# Substitutions in a minibinder against a STAS/SEC14 domain-containing protein

The target is a STAS/SEC14 domain-containing protein from Gammaproteobacteria.

Target sequence: MTDSAGTTTDYKISIDSNAHYIFVDVLRPMTSELGRRCAEDAVRLGERNGIKCFLVDLRGSPNIQSTLPNYQFAYHDMKELGFPKDSRSALLIDPDDRSHDFMETVFNNAGYNIRIFTDPERALAWLSS

Starting binder, 63 residues: SVEYLLEIAVQFTKEMLKKIKREEKKGTKEARKEIRKLMRWMKEFYEQVIEAIEEELEKEKKQ

The predicted pose of the binder on its target:
């Protein structure tokens, strides 16, 4: 396997077995660089398969990026990536992990429908509603 | 660039002011907690803007 296989060890992306959502399993602490790679790959896979629902597993992956780069990501990077505003993204986090609160707020200010969940079943119900 | 950075800072400030004004109208205990959270985010954000400006000034000293 090449370094591209090693790059996938930072995150894994797959399609739900019923083709309802894209699953993004993040395996490292979140940064803007990792977020760009994840979002780019997820959007492309979603476009190819007609899927606009994303489940992003951030349990064990606190956001270690500071507020200015995170703000730039929500407005600049998401726009450059062409992230669909008519999508739904559920972010699974650990119950006491507040590190993603800023991004949820600014993503919604930027017009993206992105919500934090601690219960996987509630996240999936929201994506299908 | 410094211009881009400042345009982002202005945008952020307008968004935070709008959110603070909404929370102030509520007048609840929960709204006061939200305002404190927003103020902490603003502090961190502006500290980083200042850091970016300081880096630019340091580059000019080396010219």
């Amino acid at each position: 396997m090449t370094d591209s296989a090693g790059t996938t060890t930072d995150y894994k992306i797959s399609i739900d077995s019923n083709a309802h959502y894209i699953f993004v399993d993040v395996l490292r602490p979140m940064t803007s660089e990792l977020g760009r790679r994840c979002a780019e790959d997820a959007v492309r896979l979603g476009e190819r398969n007609g899927i606009k629902c994303f489940l992003v597993d951030l349990r064990g992956s606190p956001n270690i990026q500071s507020t200015l780069p995170n703000y730039q990501f929500a407005y600049h990077d998401m726009k450059e990536l062409g992230f669909p505003k008519d999508s739904r993204s559920a972010l699974l986090i650990d119950p006491d992990d507040r590190s993603h609160d800023f991004m949820e707020t600014v993503f919604n200010n930027a017009g993206y429908n992105i919500r934090i969940f601690t219960d996987p079943e509630r996240a999936l119900a929201w994506l299908s509603s | 660039s410094v211009e881009y950075l400042l345009e982002i800072a202005v945008q952020f400030t307008k968004e935070m002011l709008k959110k603070i004004k909404r929370e102030e109208k509520k007048g609840t205990k929960e709204a006061r907690k939200e305002i404190r959270k927003l103020m902490r985010w603003m502090k961190e954000f502006y500290e980083q803007v200042i850091e970016a400006i300081e880096e630019e000034l340091e580059k000019e000293k080396k010219q």

All structures and binding effects described here are predicted by computer, not measured in a laboratory.

## 1. Lys19→Ala

Lys19, in the binder's first helix, rests against target Thr105. Relative to the parent sequence, Lys19→Ala probably binds about the same. Alanine makes no lasting target contact, which suggests that the lysine's packing contributes little here. The parent is kept.

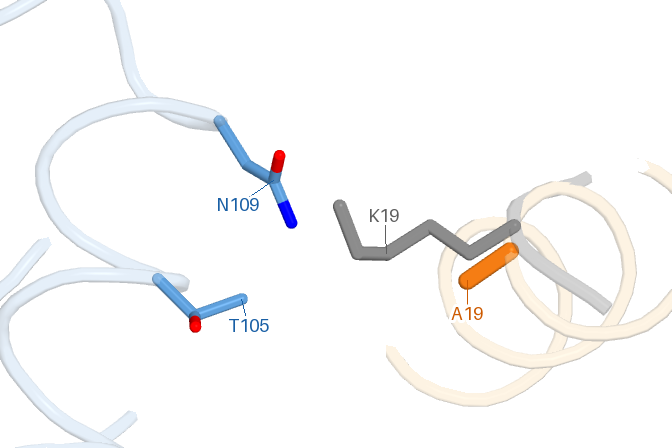
Lys19→Ala near Thr105 and Asn109, with the old side chain gray, the new one orange and target residues blue. Each close-up shows one of several predicted models, with close polar atoms joined by dashes; the discussion ignores those that don't recur across predictions.

## 2. Tyr46→Arg

Tyr46, in the binder's second helix, has no consistent contact with the target. The prediction for Tyr46→Arg is a gain in affinity, and this variant becomes the parent sequence.

Arginine does not engage the target either. Elsewhere, binder Glu15 gains packing on target Asn109, while binder Gln11, Phe12 and Glu44 each lose a contact. The effect is presumably indirect, perhaps through how the helices settle together.

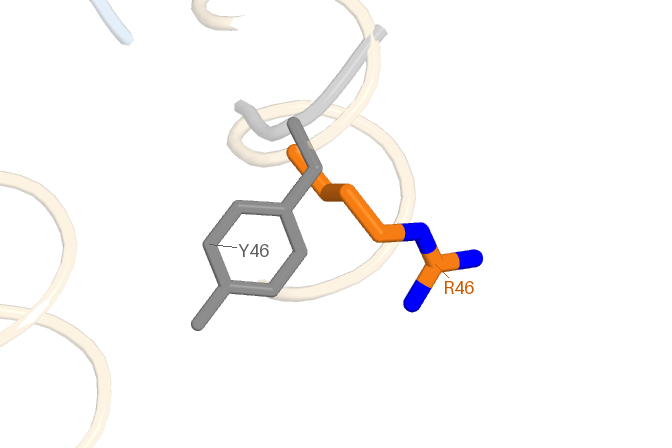
Tyr46→Arg, with no target residue close enough to draw.

## 3. Phe45→Tyr

Phe45, in the second helix, lies against target Thr67, Leu68 and Tyr71 and makes a backbone hydrogen bond with Thr67. Bearing Phe45→Tyr, the binder is predicted to bind much less strongly.

Tyrosine keeps the packing but loses the hydrogen bond, and binder Ile8 and Glu15 lose their packing on target Tyr71 and Asn109. This largely nonpolar site may have little room for a hydroxyl. The parent stays.

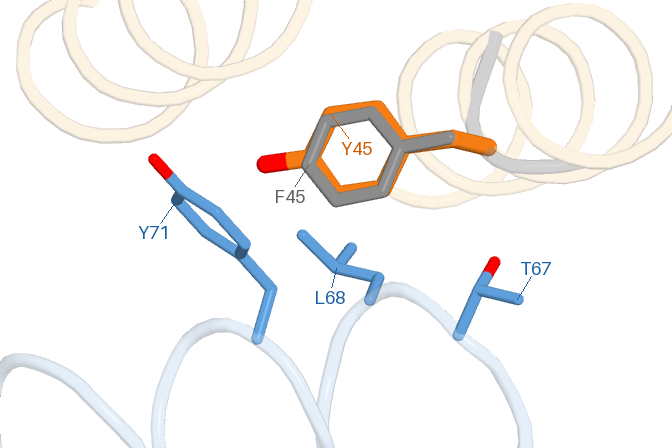
Phe45→Tyr beside target Thr67, Leu68 and Tyr71.

## 4. Trp41→Glu

Trp41, also in the second helix, covers target Asp101, Phe102 and Thr105. Owing to Trp41→Glu, the modelled complex strengthens, and the substitution is carried forward.

Glutamate still packs on Phe102 and Thr105, leaves Asp101, and hydrogen-bonds to Thr105. Binder Phe12 now reaches target Val106, and binder Met16 reaches Thr105. Binder Lys19 trades its Thr105 packing for a hydrogen bond to target Asn109, while binder Glu15 and Phe45 each lose a hydrogen bond. Removing the bulky indole may let the first helix sit closer to the target.

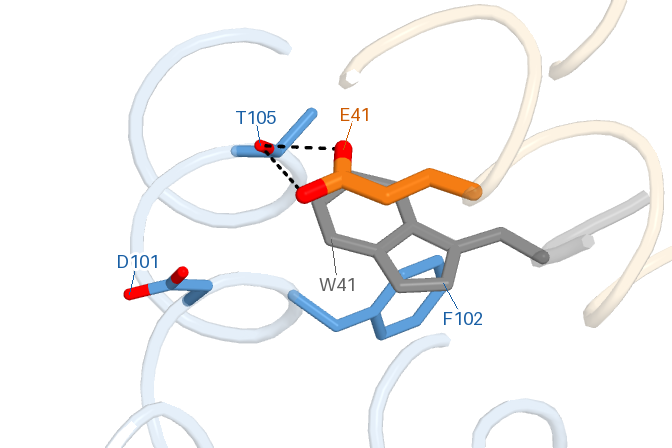
Trp41→Glu beside target Asp101, Phe102 and Thr105.

## 5. Phe45→Arg

Binder Phe45 now touches target Phe102 as well as Thr67, Leu68 and Tyr71. For binding to the target, Phe45→Arg is predicted to be highly detrimental. No reliable bound arrangement emerges, plausibly because burying a charge among these side chains is costly. Phenylalanine stays.

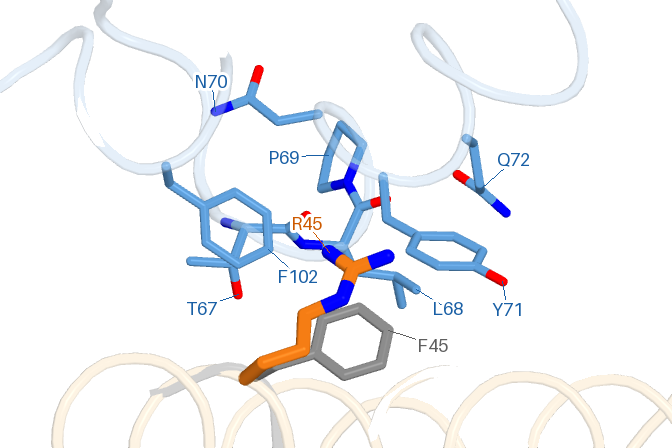
Phe45→Arg overlaid on the parent's pose, near target Thr67, Leu68, Tyr71 and Phe102.

## 6. Gln11→Phe

Gln11, in the first helix, only grazes target Tyr71 and Tyr75. Once Gln11→Phe is introduced, the design is expected to become a much weaker binder, and it is set aside. Its placement on the target is uncertain. A rigid ring may crowd the tyrosines, though such light original contacts explain little.

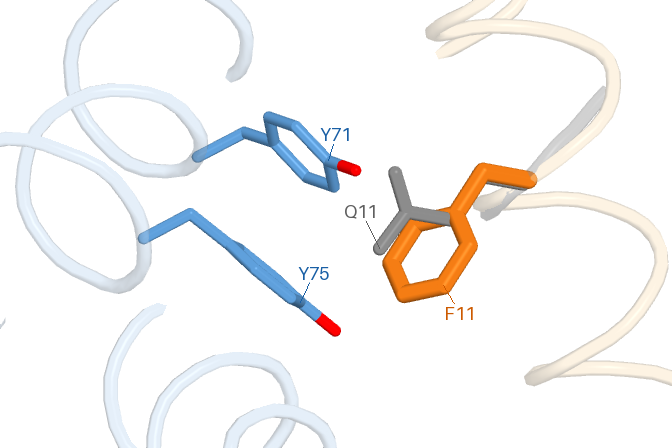
Gln11→Phe overlaid on the parent's pose, near target Tyr71 and Tyr75.

## 7. Phe45→Pro

This substitution replaces the binder ring that lies against target Thr67, Leu68, Tyr71 and Phe102. Relative to the parent sequence, Phe45→Pro probably binds far worse, and it is dropped. The model cannot place it with confidence. Proline removes the aromatic surface and lacks the backbone NH that a helix needs, so both packing and fold may suffer.

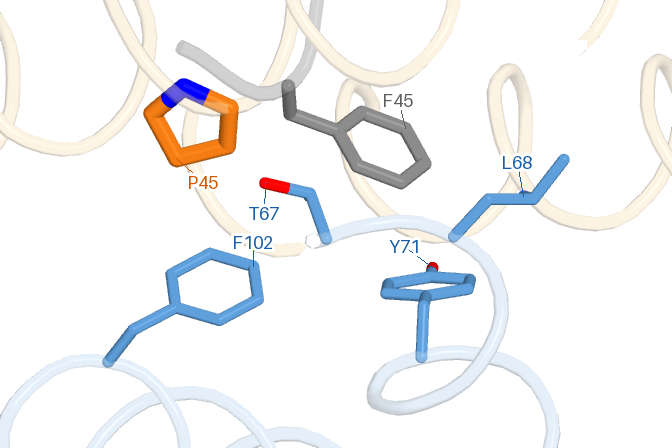
Phe45→Pro with target Thr67, Leu68, Tyr71 and Phe102.

## 8. Phe45→Tyr with Glu41 present

Tyrosine is tried again, now in a parent whose Phe45 touches target Phe102 alongside Thr67, Leu68 and Tyr71. The computed result for Phe45→Tyr is a large loss in affinity, this time without a dependable pose. Its rejection in both backgrounds suggests that the site needs phenylalanine's shape and nonpolar character together.

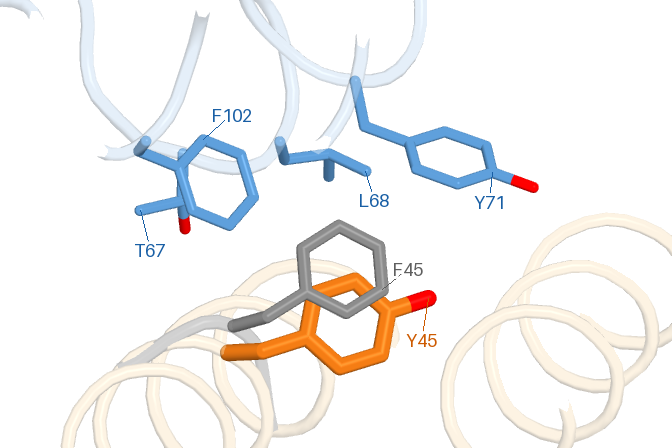
Phe45→Tyr overlaid on the parent's pose, near target Thr67, Leu68, Tyr71 and Phe102.

## 9. Tyr4→Phe

Tyr4, near the start of the first helix, hydrogen-bonds to target Gln72 in this parent. Bearing Tyr4→Phe, the binder is expected to hold the target far less strongly. Its bound position is unresolved. Only the hydroxyl is removed, which points to that group as a likely anchor. Tyrosine is retained.

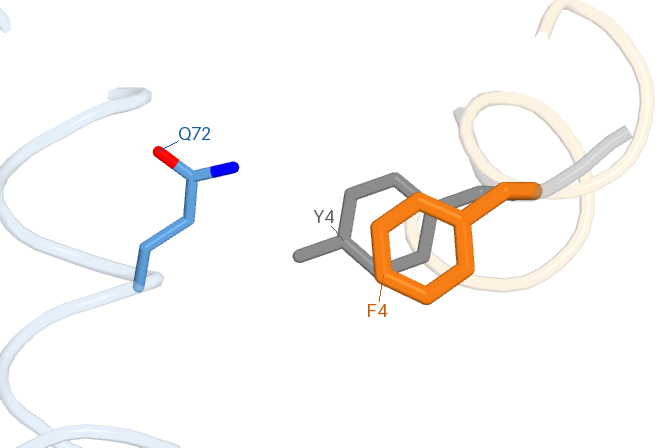
Tyr4→Phe overlaid on the parent's pose, near target Gln72.

## 10. Lys19→Asn

Binder Lys19 now hydrogen-bonds to target Asn109. Owing to Lys19→Asn, the predicted complex weakens sharply, so lysine stays.

Asparagine keeps a hydrogen bond to Asn109, and binder Glu15 regains one to target Tyr75, so the contacts do not explain the loss. Asparagine's low helix propensity may matter. That would fit the earlier tolerance of helix-friendly alanine, although the parent was different then.

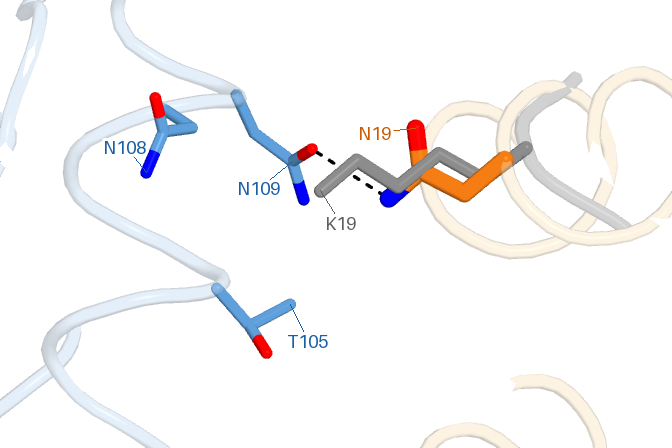
Lys19→Asn beside target Thr105, Asn108 and Asn109.

## 11. Met16→Phe

Met16, in the first helix, leans on target Thr105. For binding, Met16→Phe is computed to be strongly detrimental, and it is not kept. No trustworthy pose is found. Flexible methionine can probably follow a surface that a broad, rigid ring cannot.

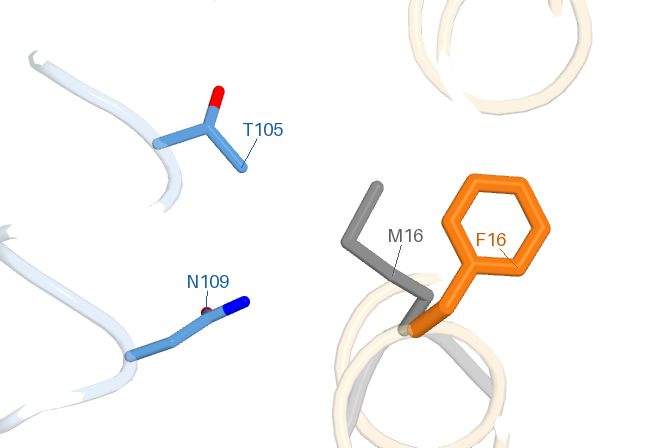
Met16→Phe overlaid on the parent's pose, near target Thr105 and Asn109.

## 12. Met39→Arg

Met39, in the second helix, makes no regular contact with the target. Once Met39→Arg is introduced, the design is predicted to be neither a tighter nor a weaker binder. Arginine also stays clear of the target, which may be why its charge is tolerated. The parent is unchanged.

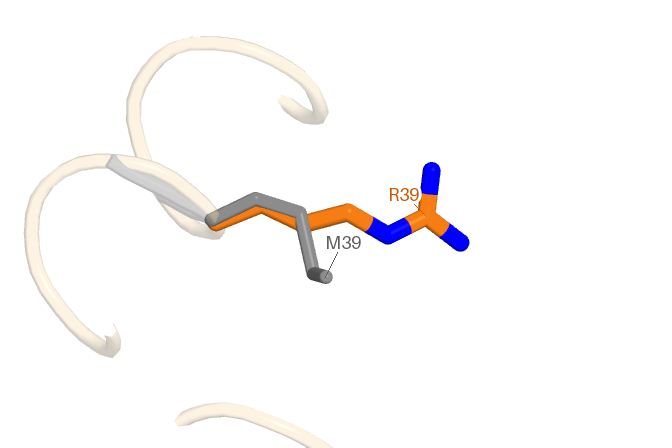
Met39→Arg, with no target residue within drawing range.

## 13. Glu41→Asn

Binder Glu41 packs against target Phe102 and Thr105 and hydrogen-bonds to the latter. Relative to the parent sequence, Glu41→Asn probably binds much worse, so glutamate remains.

Asparagine keeps the hydrogen bond and the Phe102 contact but no longer packs on Thr105. New contacts elsewhere, including a salt bridge from binder Arg40 to target Asp101, do not compensate. Glutamate's longer reach, charge or greater helix propensity could account for the difference.

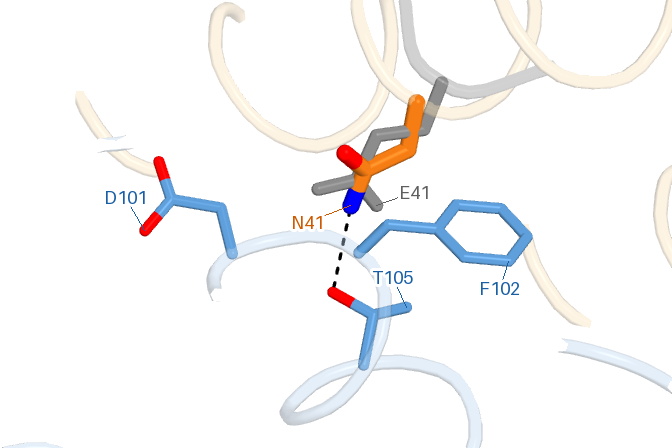
Glu41→Asn beside target Asp101, Phe102 and Thr105.

## 14. Met16→Tyr

The binder methionine resting on target Thr105 is now replaced by tyrosine. The prediction for Met16→Tyr is a steep loss in affinity, and the parent stands.

Tyrosine touches both Thr105 and Val106, and binder Lys37 gains contacts with target Asp101 and Thr105. However, binder Phe12 loses Val106 and binder Glu15 loses target Asn109. The ring seems to displace its neighbors, suggesting that both aromatics tried here are too bulky.

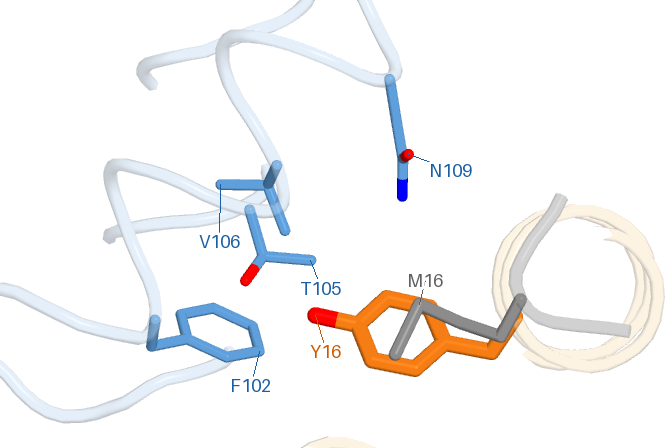
Met16→Tyr among target Phe102, Thr105, Val106 and Asn109.

## 15. Tyr4→His

Binder Tyr4 supplies a hydrogen bond to target Gln72. Bearing Tyr4→His, the binder is predicted to bind far less strongly, with no well-defined pose. Histidine can form hydrogen bonds, but it is shorter and may not reach as far as tyrosine's hydroxyl. The variant is discarded.

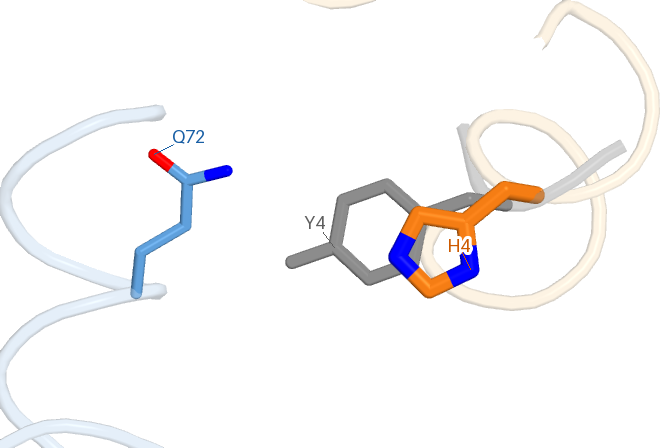
Tyr4→His overlaid on the parent's pose, near target Gln72.

## 16. Glu44→Ser

Glu44, in the second helix, just brushes target Thr67. Owing to Glu44→Ser, the complex is expected to weaken greatly, and its geometry becomes uncertain. So faint a contact does not explain this, though serine may destabilize the helix bearing Glu41 and Phe45. Glutamate stays.

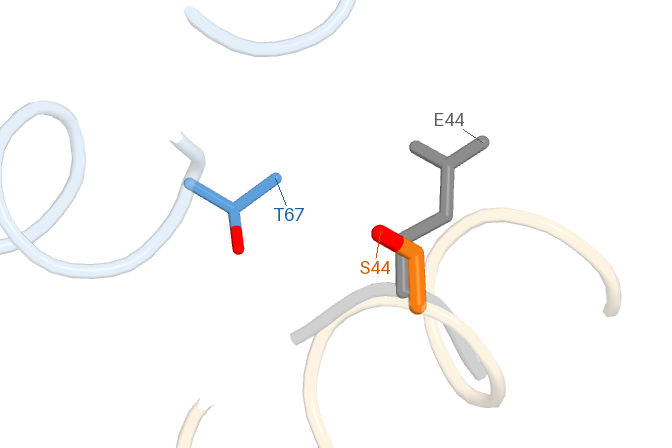
Glu44→Ser overlaid on the parent's pose, near target Thr67.

## 17. Gln48→Glu

Gln48, in the second helix, packs against and hydrogen-bonds to Ser66, a target loop residue. For binding to the target, Gln48→Glu is predicted to be beneficial, and it joins the parent sequence.

Glutamate packs on Ser66, Thr67 and Leu68, and hydrogen-bonds to Ser66, Thr67 and the backbone of Thr67 and Leu68. These last two residues begin a target helix, where backbone NH groups lack partners. A carboxylate probably caps that end better than a neutral amide, offering two acceptors and a charge suited to the helix dipole.

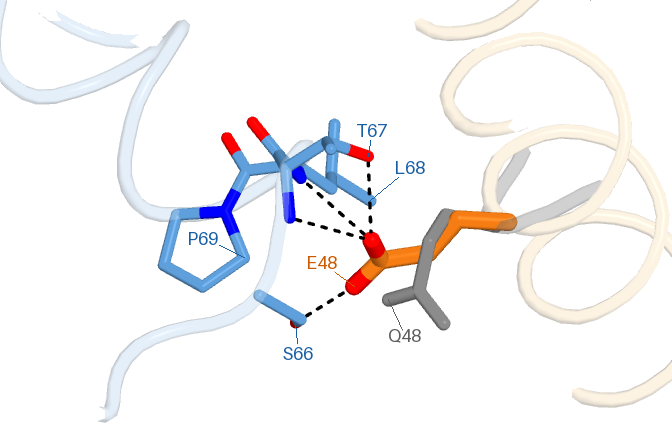
Gln48→Glu beside target Ser66, Thr67, Leu68 and Pro69.

## 18. Lys37→Ala

Lys37, in the second helix, lightly touches target Asp101, Glu104 and Thr105. Once Lys37→Ala is introduced, the design is computed to be a far weaker binder, without a credible pose. Lysine may attract the two acidic residues, or offset their repulsion of binder Glu41, without needing close contact. It is retained.

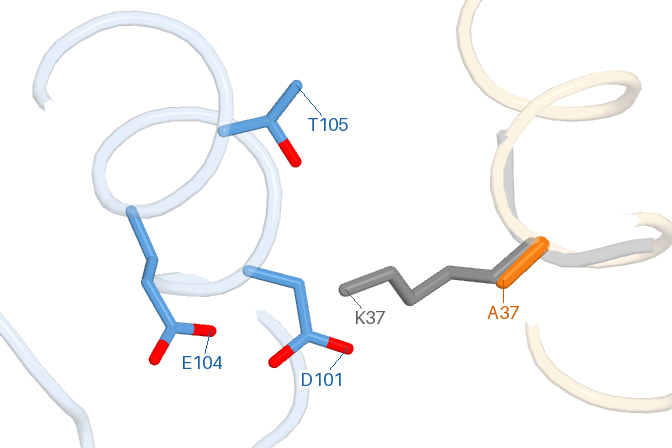
Lys37→Ala overlaid on the parent's pose, near target Asp101, Glu104 and Thr105.

## 19. Glu15→Ile

Glu15, in the first helix, sits against target Asn109. Relative to the parent sequence, Glu15→Ile probably binds far worse, and it is not adopted. Its pose cannot be assigned reliably. A branched, nonpolar side chain may be a poor neighbor for the asparagine's polar amide.

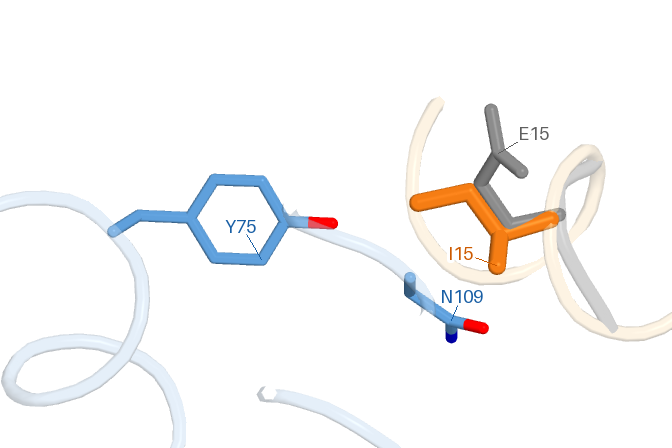
Glu15→Ile overlaid on the parent's pose, near target Tyr75 and Asn109.

## The resulting design

The best design carries Trp41→Glu/Tyr46→Arg/Gln48→Glu. It is predicted to bind far better than the starting binder, through a confidently modelled interface.

Final sequence: SVEYLLEIAVQFTKEMLKKIKREEKKGTKEARKEIRKLMREMKEFREEVIEAIEEELEKEKKQ

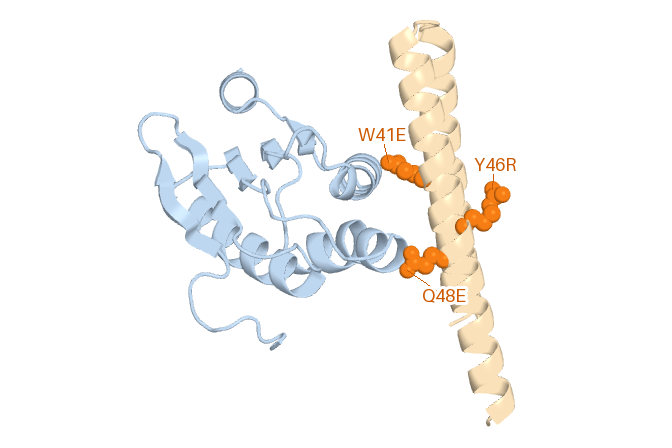
The final complex, with the target pale blue, the binder pale orange and the substituted side chains as orange spheres.

## What the predictions favor

The predictions favor a nonpolar center, with binder Leu5, Ile8, Phe12 and Phe45 covering target Leu68, Tyr71, Phe102 and Val106. Position 45 prefers phenylalanine to every alternative tried, even tyrosine. Beside target Thr105, position 16 favors flexible methionine over an aromatic ring.

Around that center, they favor polar side chains of suitable length. Binder Glu48 caps the target helix at Thr67 and Leu68, binder Glu41 both packs on and hydrogen-bonds to target Thr105, and binder Glu15 and Lys19 meet target Asn109. Away from the interface, arginine is preferred to tyrosine at binder position 46, for reasons that remain unclear.

The models also favor keeping binder Tyr4, Gln11, Lys37 and Glu44, although none is among the main final contacts. They argue against adding bulky rings at positions 11 and 16, putting isoleucine at 15, or placing helix-weakening asparagine, serine or proline along the binding face.